Designing a minibinder against the molybdate-binding domain of ModE

Target, the molybdate-binding domain of ModE: MKLSARNVLKGKVKRIVHGSVNSEIVVELPGGVEITSIITKNSAENMGLKEGSEVYAVIKSTSVILASD

Starting binder: SSDDEEEVELTLEGVSEKQAKALLKLFPDLFTVSKDEDGEWSATFKMGASEEVVLIWKDDDGNLWILFSDDAKAYKISN

Every structure and outcome here reflects a computer prediction of the interface, and none comes from an experiment.

1. Problem: The starting binder is the first template, meaning the best design so far. How does I56R compare with it? Solution: It ranks lower. Binder Ile56, in strand 4, pairs backbone to backbone with target Tyr56, but the variant cannot be placed reliably on the target. Arginine may support this pairing less well than the strand-favoring isoleucine.

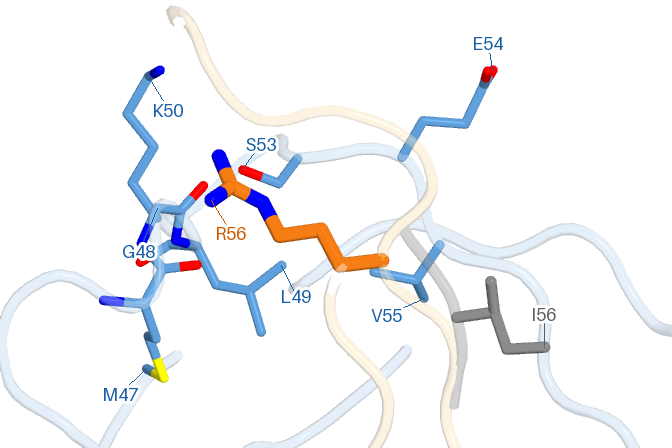
I56R overlaid on the template's pose near target Leu49, Glu54 and Val55, with the old side chain gray, the new one orange and target residues blue. The close-ups each come from a single predicted structure, whose polar contacts are dashed; the text goes by what most predictions agree on, which may be fewer bonds.

2. Problem: What do E7D, L55K and A72G do together? Solution: The variant is far inferior by the score, and its placement is uncertain. In the template, Leu55 rests against target Ala57 and Ala72 against target Ile38 and Ile39, while Glu7 only grazes the target. A lysine charge in nonpolar surroundings is a plausible cause, though no mutation is isolated.

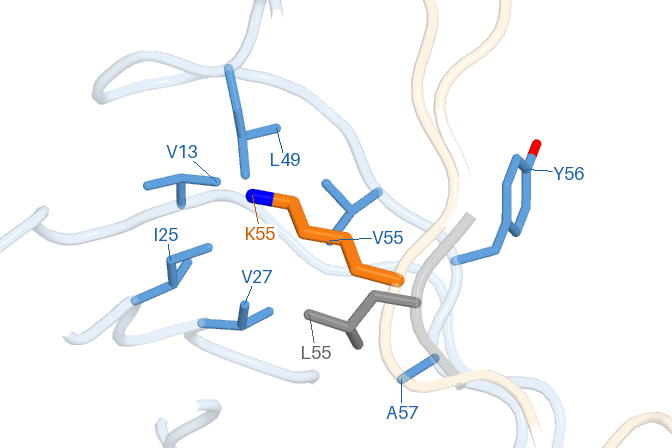
L55K overlaid on the template's pose, with target Ile25, Val27, Val55 and Ala57.

3. Problem: How does V8E, in a binder loop, fare? Solution: It is predicted to bind far more tightly and becomes the template. Binder Val8 touches target Val58, whereas Glu8 lies against target Arg6, Lys60 and Ser61 and hydrogen-bonds to the serine's backbone and side chain. This polar, positively charged site probably suits a carboxylate. A few nonpolar contacts go, but binder strand 1 gains others: Leu10 meets target Ala5, Thr11 pairs with target Ser4, and Leu12 reaches target Leu3.

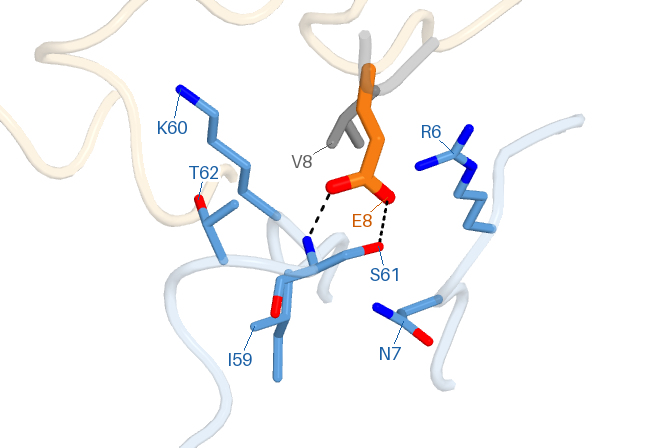
V8E, with the old binder overlaid on the new pose, beside target Arg6, Lys60 and Ser61.

4. Problem: What follows from V53W in strand 4? Solution: The variant ranks lower. Tryptophan keeps the valine's contact with target Ile59, but binder Leu55 loses target Ser37 and binder Ala72 loses target Ile38. The larger ring may nudge neighboring parts of the interface apart.

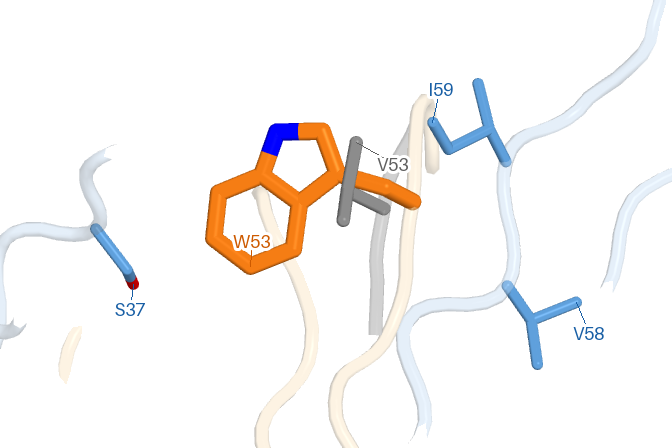
V53W with target Ser37, Val58 and Ile59.

5. Problem: Where does the combination of E37K, M47Y and E52A rank? Solution: It is about level with the template, which stays. Binder position 37 has no lasting target contact in either form, and Tyr47 keeps target Lys60 while losing target Val58. Binder Ala52 retains the backbone pairing with target Lys60, a bond that needs no glutamate side chain.

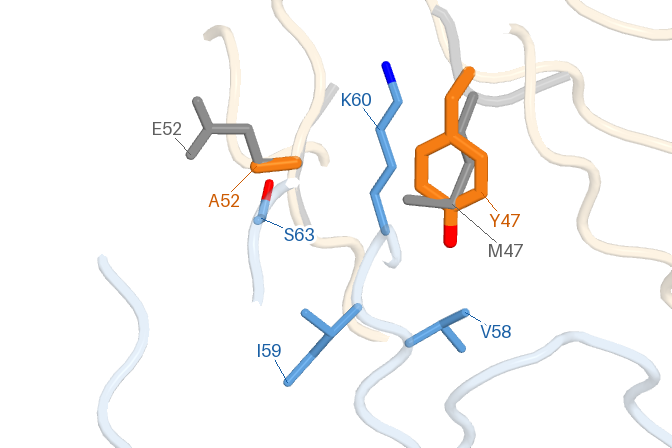
E52A and M47Y with target Val58, Lys60 and Ser63.

6. Problem: What is the effect of E13F, M47Y and V53W? Solution: Predicted binding is weaker. Binder Phe13 stays paired with target Lys2 and adds target Leu3 and Ser4, while Trp53 adds target Ser37 and Tyr47 loses target Val58. Binder Leu55 and Ala72 lose the same contacts as with V53W alone, which suggests that the tryptophan's cost persists.

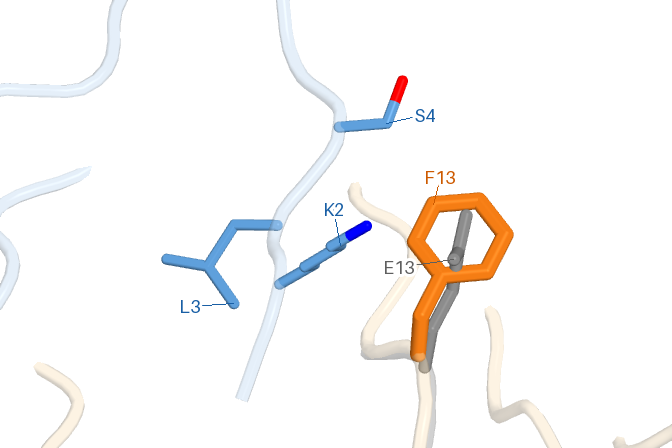
E13F with target Lys2, Leu3 and Ser4.

7. Problem: How does a variant with E9N, L55F and A72G compare? Solution: By the score, it is inferior. Binder position 9 remains peripheral, and Phe55 adds target Ile35. Binder Gly72 still pairs with target Thr40 but has no methyl group to set against target Ile38 and Ile39, and binder Val54 loses its packing with target Val58. These losses may outweigh the added contact.

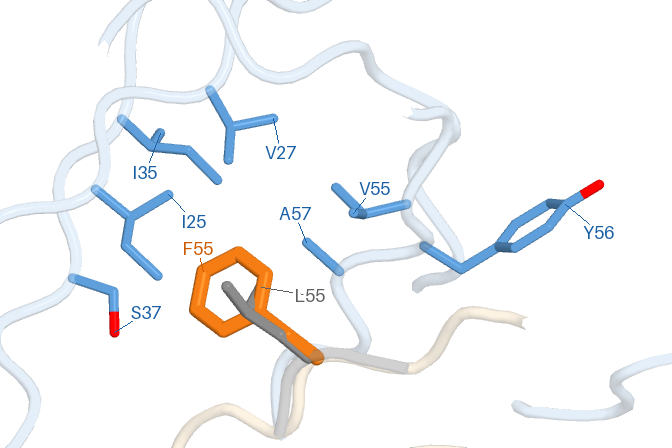
L55F with target Ile35, Ser37 and Ala57.

8. Problem: What happens with E8V, L10E and L24A? Solution: The variant ranks far lower, with no dependable binding arrangement. It removes the Glu8 side chain that bonds to target Ser61, and puts a charge where binder Leu10 sits among target Leu3, Ala5 and Val58. Both mutations plausibly hurt. Binder Leu24, in helix 1, has no regular target contact, although it could matter to the fold.

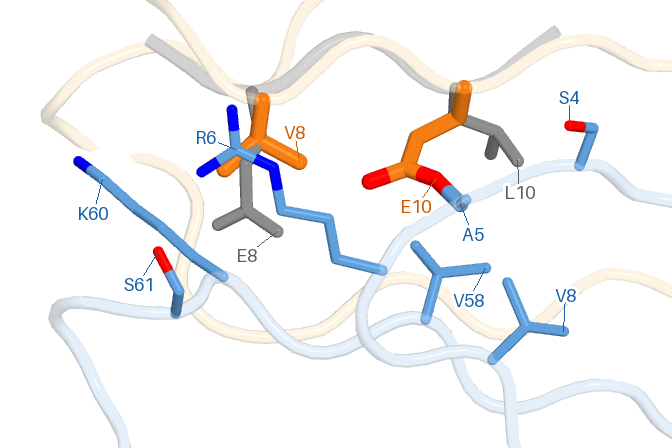
E8V and L10E with target Ala5, Arg6, Val58 and Ser61.

9. Problem: What comes of T11H, L64W and A74G? Solution: Binding is predicted to be far weaker. Binder His11 loses the backbone pairing with target Ser4, while Trp64 keeps the contact with target Met1. The backbone hydrogen bond to target Ser43 passes from binder position 74 to Ala72. Binder Leu10 and Glu13 also lose contacts, so a loosened strand 1 may contribute.

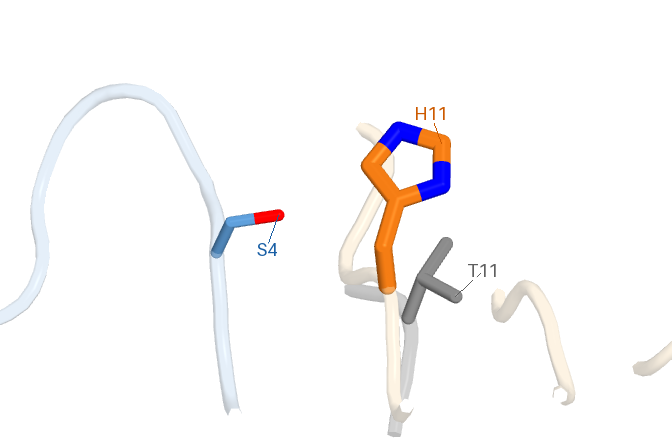
T11H with target Ser4.

10. Problem: How do E8V, L10E and D60E perform together? Solution: They rank far lower, and the model cannot settle on a pose. Binder Asp60 forms a salt bridge with target Lys50 in the template, and glutamate preserves that charge. The two mutations shared with variant 8 are therefore the likelier causes.

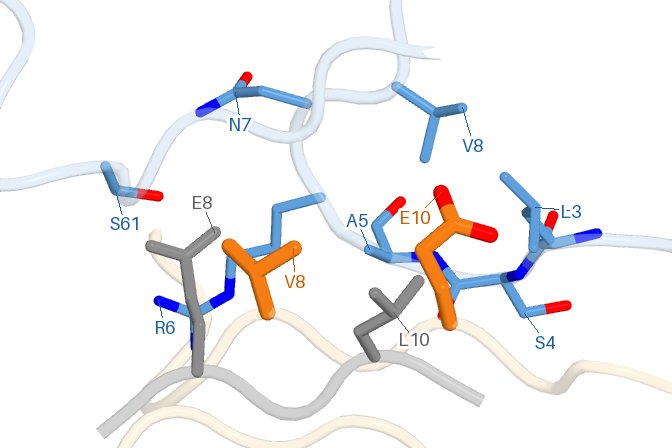
E8V and L10E overlaid on the template's pose, with target Leu3, Ala5, Arg6 and Ser61.

11. Problem: What does W57K do in strand 4? Solution: The result is far inferior by the score. Like tryptophan, lysine hydrogen-bonds to the backbone of target Met47 and touches target Met47, Leu49 and Val55. Elsewhere, however, binder Leu12, Val53 and Val54 lose packing. A slim, charged chain probably fills this hydrophobic patch less well than a broad ring, even with the same neighbors.

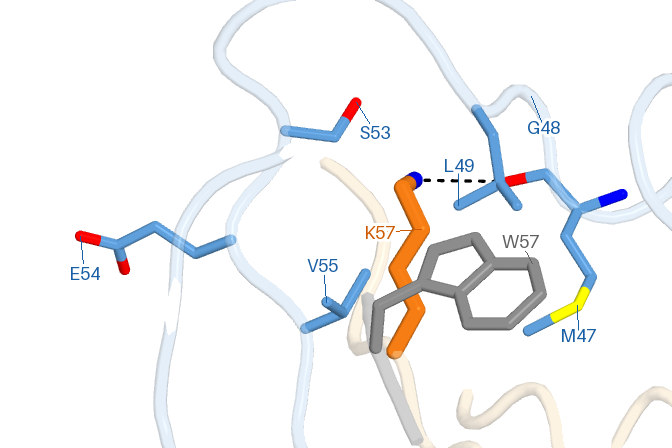
W57K with target Met47, Leu49 and Val55.

12. Problem: How does the loop mutation M47Y fare alone? Solution: The rank is essentially unchanged, and the template stays. Binder Tyr47 keeps target Lys60 and loses target Val58. Binder Glu52 trades its backbone bond with target Lys60 for packing, binder Leu55 gains target Val27, and binder Val53 and Val54 lose contacts. These shifts may roughly cancel.

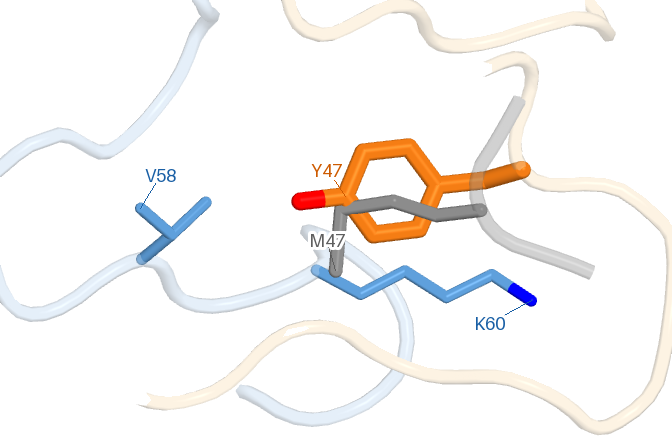
M47Y with target Val58 and Lys60.

13. Problem: What results from L12I, V53W and K58V? Solution: This variant is superior by the score and becomes the template. Binder Ile12 keeps target Leu3 and adds target Met1, which binder Ile56 now also touches and binder position 58 continues to touch. Binder Trp53 spans target Ser37 and Ile59 without the losses seen in variants 4 and 6. Since V53W alone ranks lower, the two strand-favoring, branched residues probably supply the gain or help accommodate the ring, but their roles cannot be separated.

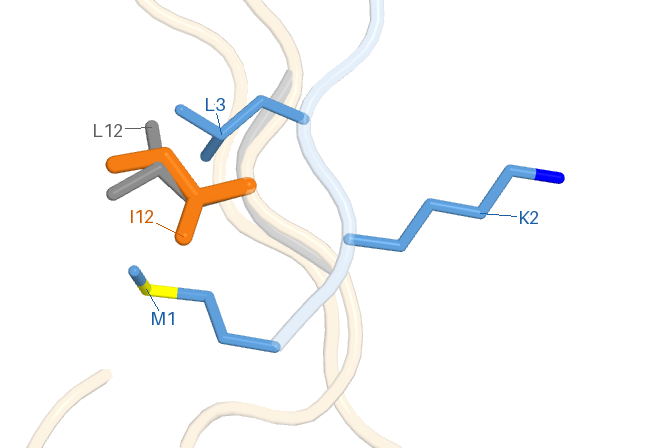
L12I with target Met1, Lys2 and Leu3.

14. Problem: How does the new template respond to E8K, D60Q and K73L? Solution: The variant is predicted to bind far more weakly and has no trustworthy pose. Binder Lys8 would bring a positive charge toward target Arg6 and Lys60, and Gln60 cannot form the salt bridge with target Lys50. Binder Lys73 only skims the target, so losing the two acids is the more plausible explanation.

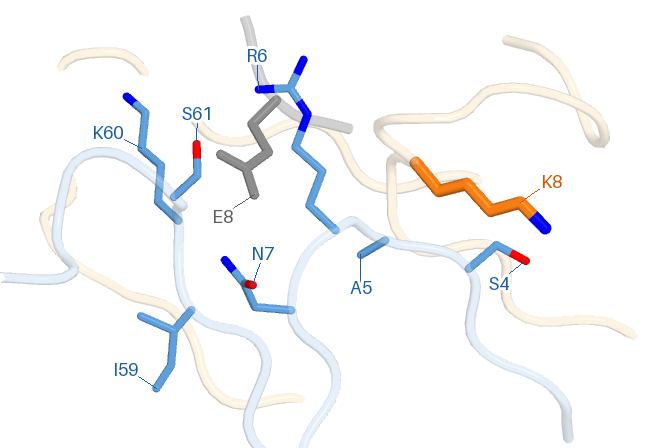
E8K overlaid on the template's pose, with target Arg6, Lys60 and Ser61.

15. Problem: Where do T11N, M47L and L67K leave the design? Solution: It ranks far lower. Binder Asn11 and Leu47 keep their predecessors' contacts. Binder Lys67 still touches target Ile39 and adds a hydrogen bond to the backbone of target Ile38, while binder Leu55 and Asp59 lose target Ser37 and Gly48, respectively. Placing a charge against isoleucine may cost more than the new bond returns.

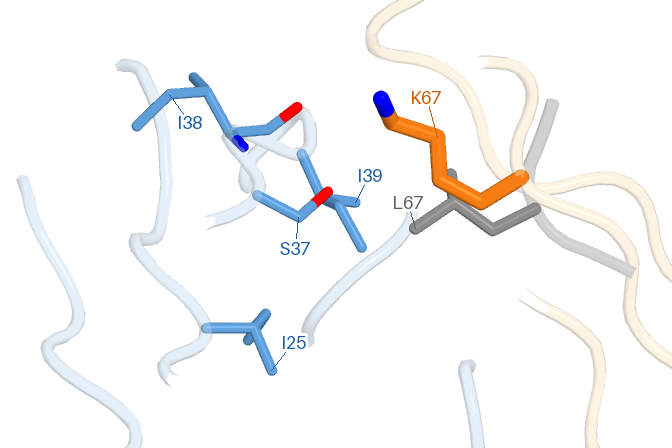
L67K with target Ile25, Ile38 and Ile39.

16. Problem: What does M47Y do alone on the current template? Solution: Here it is far inferior by the score. Methionine and tyrosine both lie against target Lys60, so the contacts do not explain the drop. Comparison with variant 12 shows that a mutation's effect can depend on the rest of the sequence.

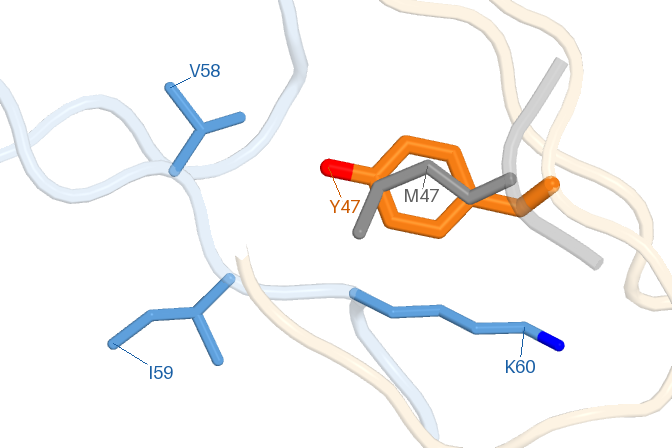
M47Y with target Val58, Ile59 and Lys60.

17. Problem: What is the outcome of E51A, D60H and K73T? Solution: Far weaker binding is predicted. Binder positions 51 and 73 make only glancing contact before and after, but His60 loses the salt bridge with target Lys50. Binder Asp59 and Leu55 also each lose a contact. The missing charge pair is a likely contributor, though it is not tested alone.

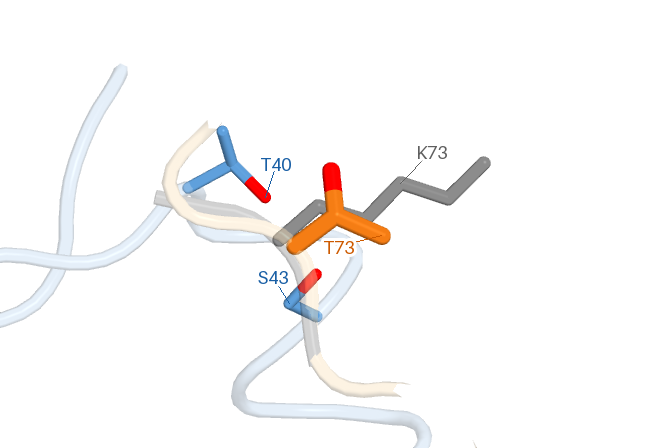
K73T with target Thr40 and Ser43.

The best design overall is variant 13, which carries V8E, L12I, V53W and K58V. It ranks far higher than the starting binder, and its interface is predicted with confidence.

Final binder: SSDDEEEEELTIEGVSEKQAKALLKLFPDLFTVSKDEDGEWSATFKMGASEEWVLIWVDDDGNLWILFSDDAKAYKISN

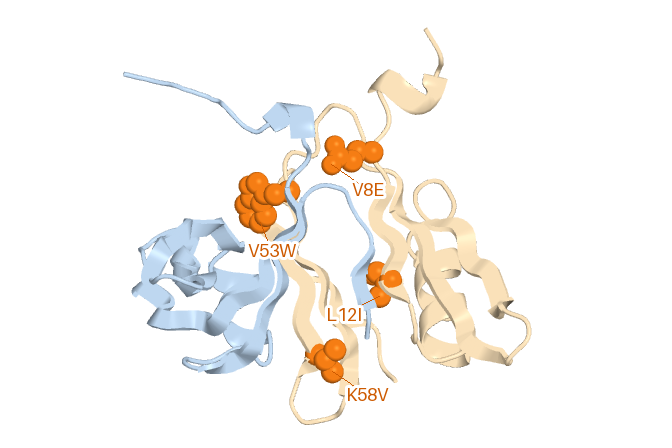
The final complex, with the target pale blue, the binder pale orange and side chains that differ from the start as orange spheres.

The predictions favor a binder that pairs its backbone with the target's in three places: binder Thr11 and Glu13 with target Ser4 and Lys2; binder Glu52, Val54 and Ile56 with target Lys60, Val58 and Tyr56; and binder Ala72 with target Thr40. The clearest side-chain gain comes from glutamate at binder position 8, facing target Arg6, Lys60 and Ser61. An acid at binder position 60, opposite target Lys50, also appears useful.

Between these polar anchors, the predictions favor nonpolar binder side chains: tryptophan at 57 and, on the evidence of combined mutations, leucine at 10, 55 and 67 and alanine at 72. Tryptophan at 53 is favored only alongside Ile12 and Val58, and methionine is the safest choice at 47. They disfavor new charges at binder positions 10, 55, 56, 57 and 67, glycine in strand 6, and removal of either acidic anchor.